# Substitutions in a minibinder against phosphopantetheine adenylyltransferase

A phenylalanine on one of the target's strands is the landmark of this site: a binder strand pairs with its backbone while a binder helix covers its ring. The target is phosphopantetheine adenylyltransferase from Fructilactobacillus, and the binder has 84 residues. All structures and outcomes here are computed, and none comes from an assay.

Target sequence: MKKVIYPGSFDPITNGHLNIIKRAAQIFDEVVVAVGNNPDKNTLFSDKERVELIKKSVFDIKNVSVTEYSGLTANFIKSQGTNLIIRGTRDSRDFVFEKEIANLNSLLDNQIETLLIFANKDYELISSSMVKEIIRFDGDVSKFVPKPVLSALKVKVKHEKNKKIY

Starting binder: MTEFEQIIKSKTLVREDGDDRVYLAVLKQGSIALAFEHNGRIGEAAILVDPDEDLADPEVLARFRRLKSEVTDAYLASRRRARQ

Structure prediction before any mutation:
């Protein structure tokens, strides 16, 4: 049985991420989506919120689970009883960056295997950063995020506007 | 045999540079990938086309050809730097 780990921030999960998860679920017997916690990084959603949004977004995919971790990704992968990492990439520039991360993980543990999954053309331009930028300018992100995420983003925008009035 | 080698259905050599080989691979579930071999071990791969994508679509085909070329070059450049 082949188990893979998909680590990332997922702040929030997008339709690009969901597409990668669905494709990985067709290749491997088990996919663990692992939310990495970095205390030095300002996130839109808390780690608990990000986990719950992913769970809601992948609810109907039977071989996908969601967890969180902190510290080195290489140590977490070993703790899961697998050597397999997947990552998404959108273009050749992302590939160069992801290759450097894969090199670092390999230096930490030479048994780690990395599969990069290029986004389909329909998802090439979708990122969490782009979604956050669009919502900052009151744009419509409904096509770029799963429905649970869209609902959560509307609540975040409403809360932020109420604070500005305050 | 790596876990990636176990999911490959077929592969064709695209490029060879020293101890590094790049293959165009078809996975058992139907994806098209580049598989990267170093010292006889395939420990890295990149999926370029998923089975639901139609290579008869000119946009899909053009994107596949571009990524195949760019990713092969980037991988081998990274390997050359690692050997220095």

Each mutant is made from, and compared with, the best binder so far, which I'll call the working design.

## S78K

Binder Ser78, in helix 2, only grazes target Lys99, Glu100 and Asn103. S78K is predicted to reduce affinity sharply compared with the starting design. The mutant has no reliable pose, but I suspect a long cationic side chain crowds this spot and repels Lys99.

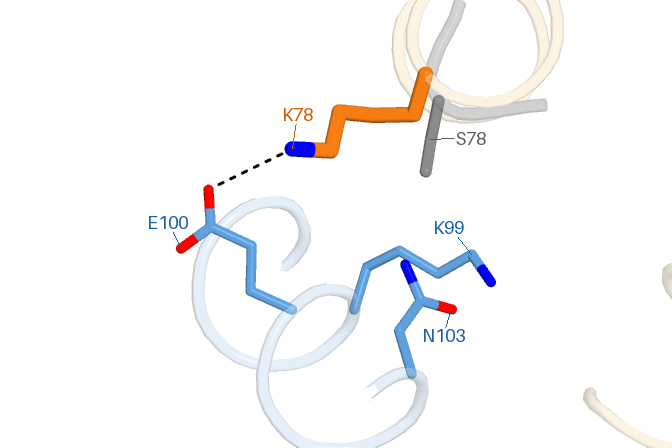
S78K beside target Lys99, Glu100 and Asn103, with the old side chain gray, the new one orange and target residues blue. In every panel, a dashed line is a polar contact in that particular model; the text counts only contacts that most of the models share.

## R63V

Binder Arg63, in helix 2, hydrogen-bonds to the target's Ala119 backbone, rests against Asn120 and Lys121, and forms a salt bridge with Glu124. I'd call R63V a heavy loser for predicted binding. No convincing complex emerges, probably because valine has neither the reach nor the charge for those interactions.

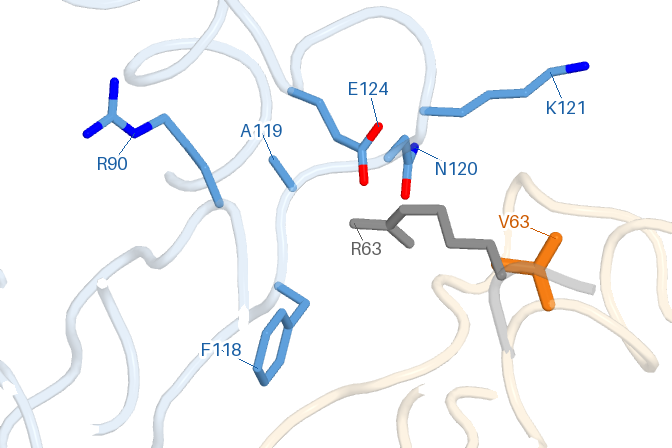
R63V overlaid on the earlier pose, near target Ala119, Asn120, Lys121 and Glu124.

## E3A

In helix 1, binder Glu3 pairs with target Lys2, touches Leu84 and Glu113, and hydrogen-bonds to Glu113 through its backbone. With E3A included, the binder is expected to outbind the working design, so the substitution stays.

Ala3 keeps the backbone bond and touches Lys2 and Leu84, while binder Arg41 gains a hydrogen bond to the target's Gln111 backbone. Removing an acid beside Glu113 may be worth more than the lost salt bridge.

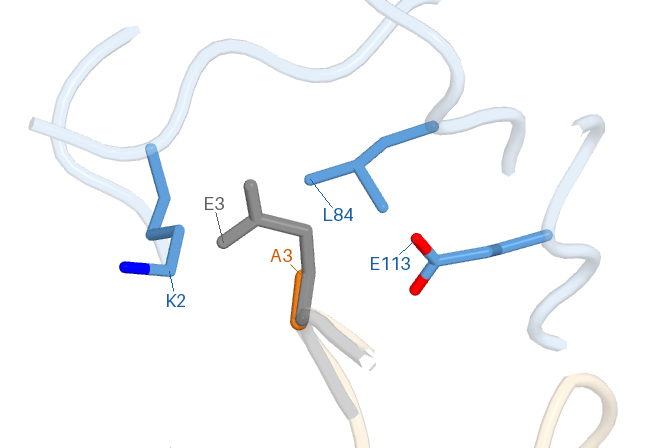
E3A with target Lys2, Leu84 and Glu113.

## E44K

Binder Glu44, on strand 4, lies against target Lys99 in a salt bridge. The E44K mutant is modelled as about as tight a binder as the working design, and is not adopted.

Lys44 hydrogen-bonds to the backbones of target Leu104 and Ile112. Other contacts shift too: binder Arg66 pairs with target Asp91 but nears Arg93, and binder Ala46 leaves target Phe118. Gains and losses plausibly cancel.

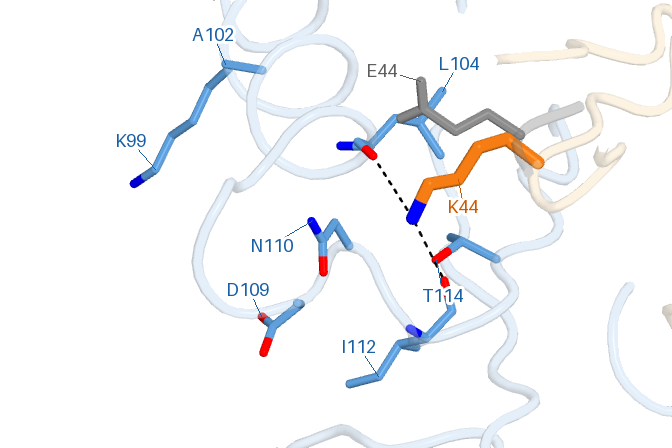
E44K with target Lys99, Leu104 and Ile112.

## F4L

Binder Phe4, in helix 1, sits on target Leu84, Glu113, Thr114 and Leu115, with its backbone bonded to Glu113. With F4L applied, predicted binding is greatly enhanced, and the working design becomes E3A/F4L.

Leu4 retains all but the Thr114 contact, and binder Ala3 loses touch with Leu84. The contacts alone don't explain the gain, though a smaller hydrophobic side chain may settle more comfortably here.

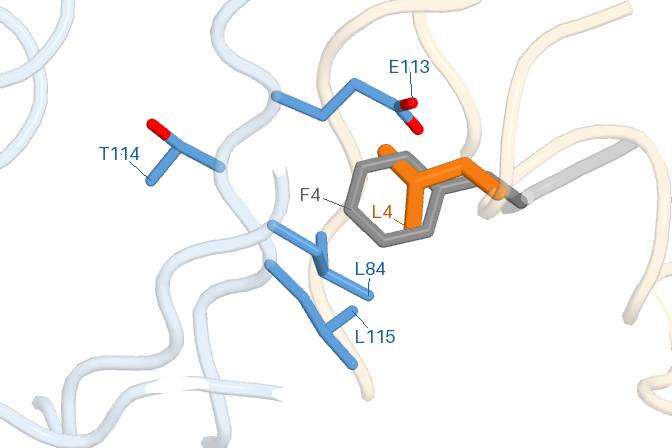
F4L with target Leu84, Glu113, Thr114 and Leu115.

## E70R

Binder Glu70, in helix 2, touches and hydrogen-bonds to target Ser92. The prediction for E70R: binding deteriorates versus the working design. Arg70 still reaches the serine but loses the hydrogen bond, suggesting that this hydroxyl is better served by an acceptor.

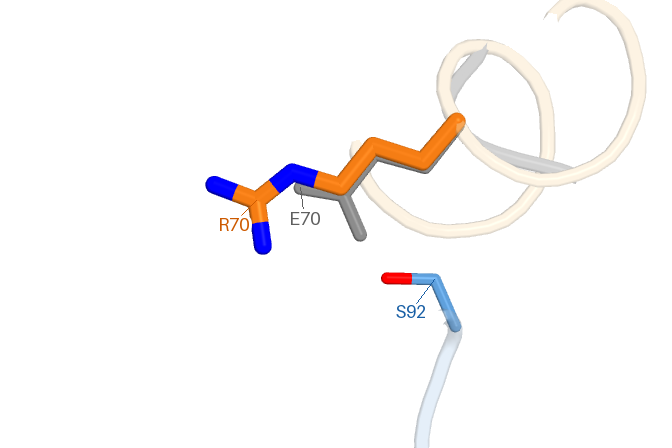
E70R with target Ser92.

## L48E

Binder Leu48, on strand 4, leans on the landmark, target Phe118. L48E is predicted to leave affinity far below that of the working design. The mutant cannot be placed confidently, likely because burying a carboxylate against an aromatic ring costs hydration and returns little.

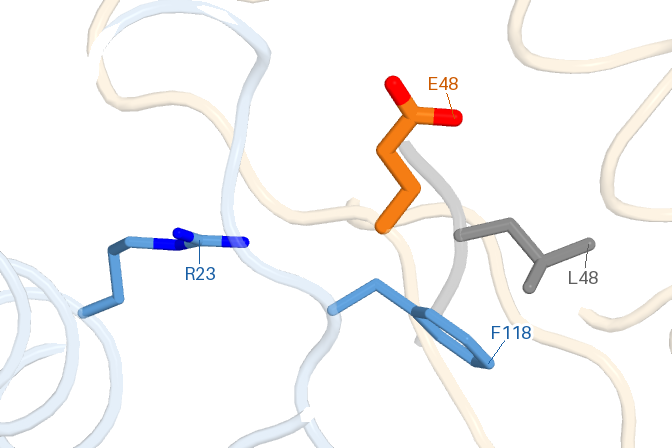
L48E with target Arg23 and Phe118.

## G43L

Binder Gly43, on strand 4, pairs backbone to backbone with target Thr114. I'd call G43L neutral for predicted binding, so glycine remains. Leu43 preserves the pairing and adds contact with target Glu113, while binder Arg41 loses its bond to target Gln111, perhaps an even trade.

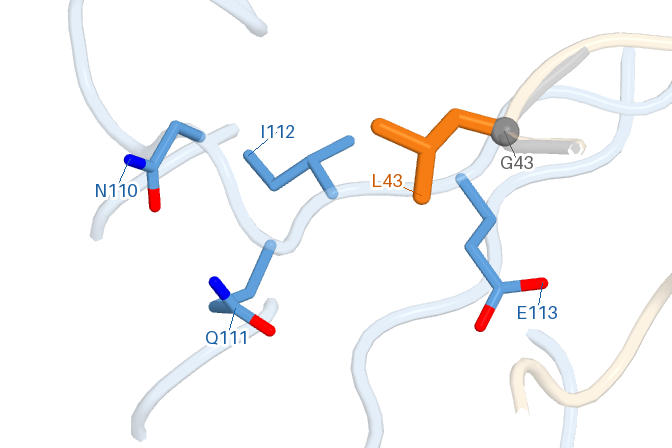
G43L with target Asn110, Gln111, Ile112 and Glu113.

## R79E

Binder Arg79, in helix 2, has no lasting contact with the target. As long as it carries R79E, the binder is expected to outbind the working design, which now becomes E3A/F4L/R79E.

Glu79 forms a salt bridge with target Lys99, and binder Arg63 picks up contact with target Asn120. The charge reversal seems to turn an idle position into a partner for the lysine.

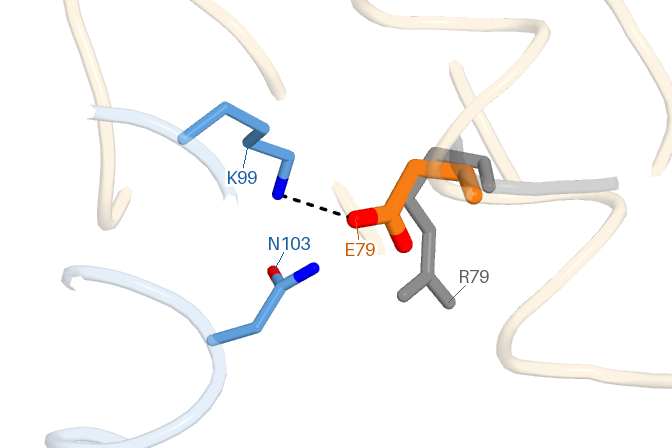
R79E with target Lys99 and Asn103.

## D50L

Asp50, in a binder loop, rests against target Arg23 and forms a salt bridge with it. With D50L applied, modelled binding is greatly reduced.

Leu50 holds Arg23 only through a backbone hydrogen bond. Despite some new contacts elsewhere, binder Arg41 and Gly43 lose their bonds to target Gln111 and Thr114. The charge pair may help keep the whole strand seated.

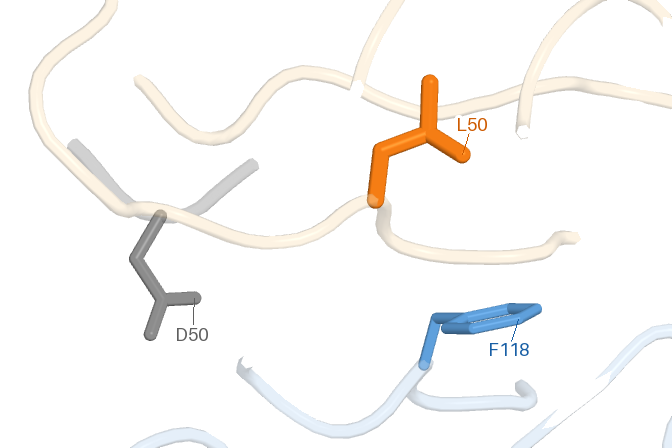
D50L near target Phe118, with the earlier binder overlaid on the mutant's pose.

## V71M

Binder Val71, in helix 2, nestles against target Phe95 and Phe118. For V71M, computed binding falls below that of the working design. Met71 keeps both rings and reaches target Ser92, but binder Arg63 loses target Asn120. The extra length may nudge the helix out of place.

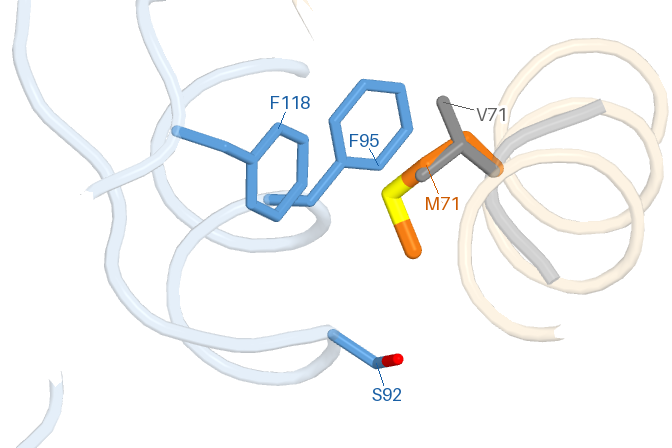
V71M with target Ser92, Phe95 and Phe118.

## F36I

Binder Phe36, on strand 3, just brushes target Phe95. F36I, compared with the working design, is predicted to reduce affinity. Ile36 makes no persistent target contact, and binder Arg63 again loses target Asn120. So light a contact explains little, but the ring might also support the binder's own fold.

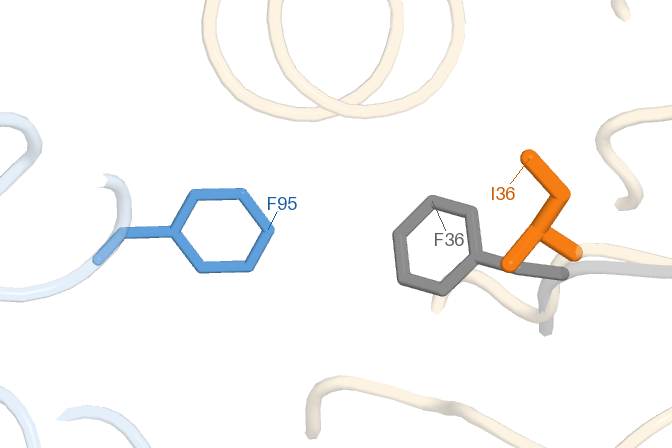
F36I with target Phe95.

## R41Q

Binder Arg41, on strand 4, hydrogen-bonds to the backbone of target Asn110 and Gln111. I'd call R41Q a loser for predicted binding. Gln41 finds no regular partner, presumably because it is too short to reach that loop's carbonyls.

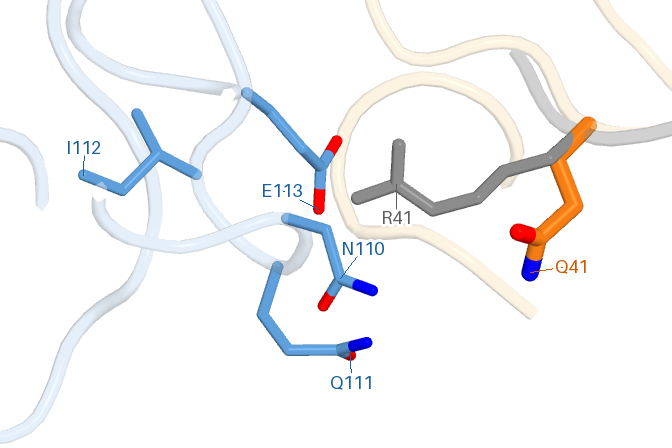
R41Q with target Asn110, Gln111, Ile112 and Glu113.

## E59D

Binder Glu59, in helix 2, forms a salt bridge with target Lys121. With E59D included, the binder is expected to track the working design closely, and Glu59 is retained. Asp59 makes the same bridge, so side-chain length appears to matter little here.

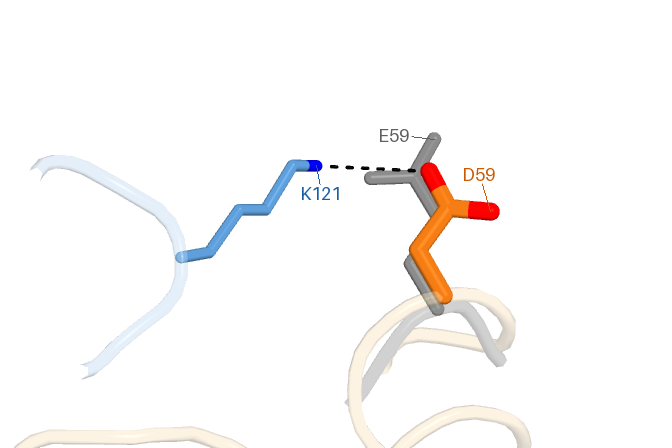
E59D with target Lys121.

## L4R

Binder Leu4 contacts target Leu84, Glu113 and Leu115, and its backbone bonds to Glu113. L4R yields what is modelled as a much looser binder than the working design. No dependable pose is found. The target's leucines probably suit a nonpolar neighbor, such as leucine or even phenylalanine, better than a charged one.

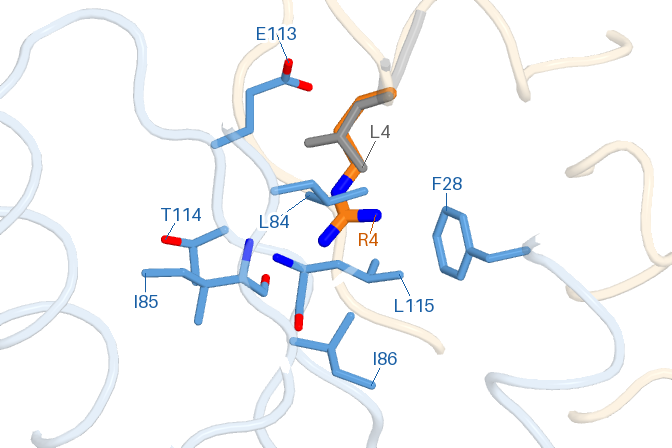
L4R overlaid on the earlier pose, near target Phe28, Leu84, Glu113 and Leu115.

## D50I

Here isoleucine replaces binder Asp50, the salt-bridge partner of target Arg23. With D50I applied, predicted binding drops steeply. Like leucine, Ile50 offers Arg23 only a backbone bond, and binder Arg41 and Gly43 lose their hydrogen bonds. The shared pattern points to the missing carboxylate more than to side-chain shape.

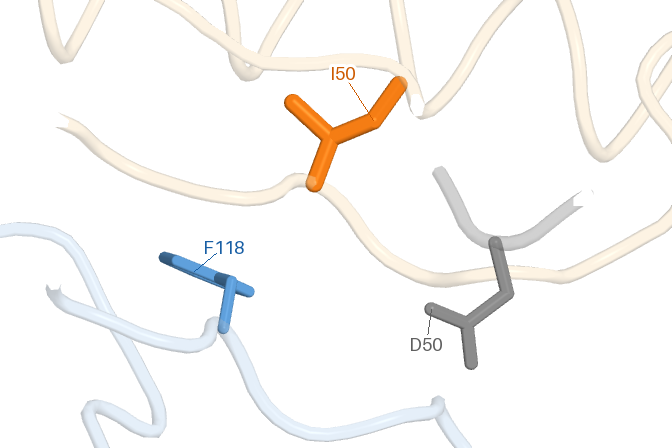
D50I near target Phe118, with the earlier binder overlaid on the mutant's pose.

## I47D

Binder Ile47, on strand 4, covers target Leu115 and Ile117 and pairs with the backbones of Leu116 and Phe118. The prediction for I47D: binding deteriorates badly versus the working design.

The binder adopts a different pose, with Asp47 touching target Leu72 and hydrogen-bonding to Thr73. I read that as the original hydrophobic seam rejecting a charge.

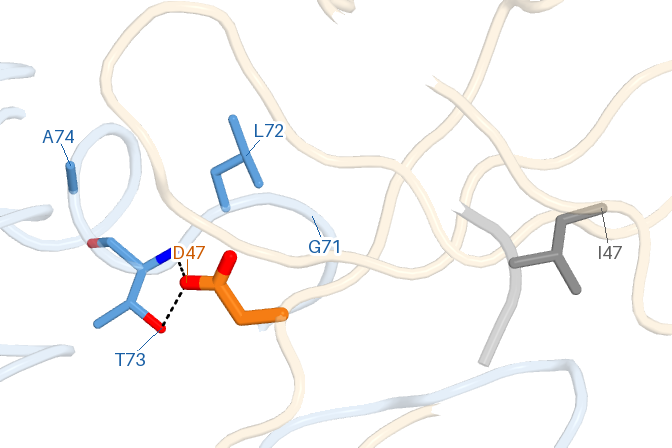
I47D near target Leu72 and Thr73, with the earlier binder overlaid on the mutant's pose.

## L4K

Lysine now replaces binder Leu4, which lies against target Leu84, Glu113 and Leu115. Compared with the working design, L4K is predicted to cut affinity severely. As with arginine, the placement is uncertain. Nearby Glu113 apparently cannot compensate for putting a cation on a hydrophobic patch.

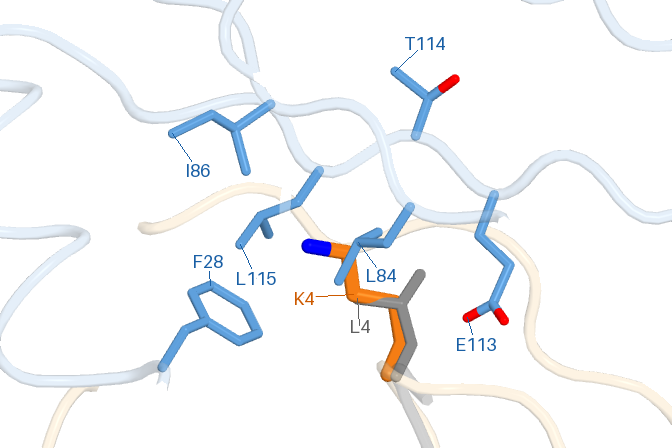
L4K overlaid on the earlier pose, near target Phe28, Leu84, Glu113 and Leu115.

## E3A/F4L/R79E and what the target wants

The best design of the series is E3A/F4L/R79E. It is predicted to bind far better than the start, with a confidently modelled interface.

Final binder: MTALEQIIKSKTLVREDGDDRVYLAVLKQGSIALAFEHNGRIGEAAILVDPDEDLADPEVLARFRRLKSEVTDAYLASERRARQ

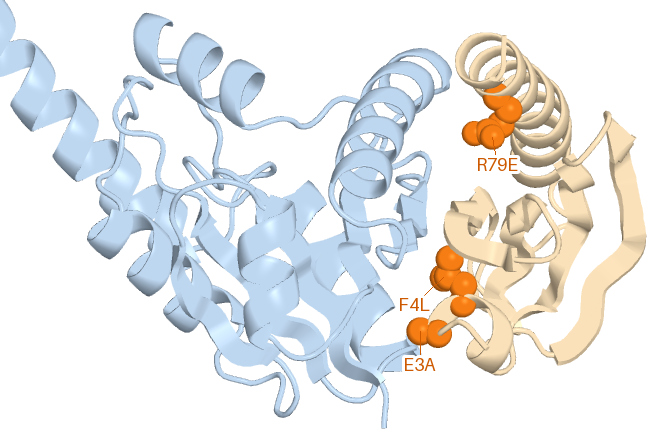
The whole final complex, with the target pale blue, the binder pale orange and the E3A/F4L/R79E side chains as orange spheres.

The predictions favor a binder strand whose positions 43, 45 and 47 pair with the backbone of target Thr114, Leu116 and Phe118, surrounded by well-fitted hydrophobic side chains. On the binder, that means leucine at 4 and 48, isoleucine at 47, valine at 71 and phenylalanine at 36. Extra bulk at 4 or 71 is disfavored, and the charges tried at 4, 47 and 48 are especially costly.

Around that core, the models favor polar partners with the right charge and reach: binder Arg41 and Arg63 for the target's backbone, Glu70 for target Ser92, and acids at 50 and 79 for target Arg23 and Lys99. They prefer alanine to glutamate at binder position 3, and argue against lysine at 78 or an aliphatic residue at 50. Positions 43, 44 and 59 look more forgiving, at least for the substitutions tried.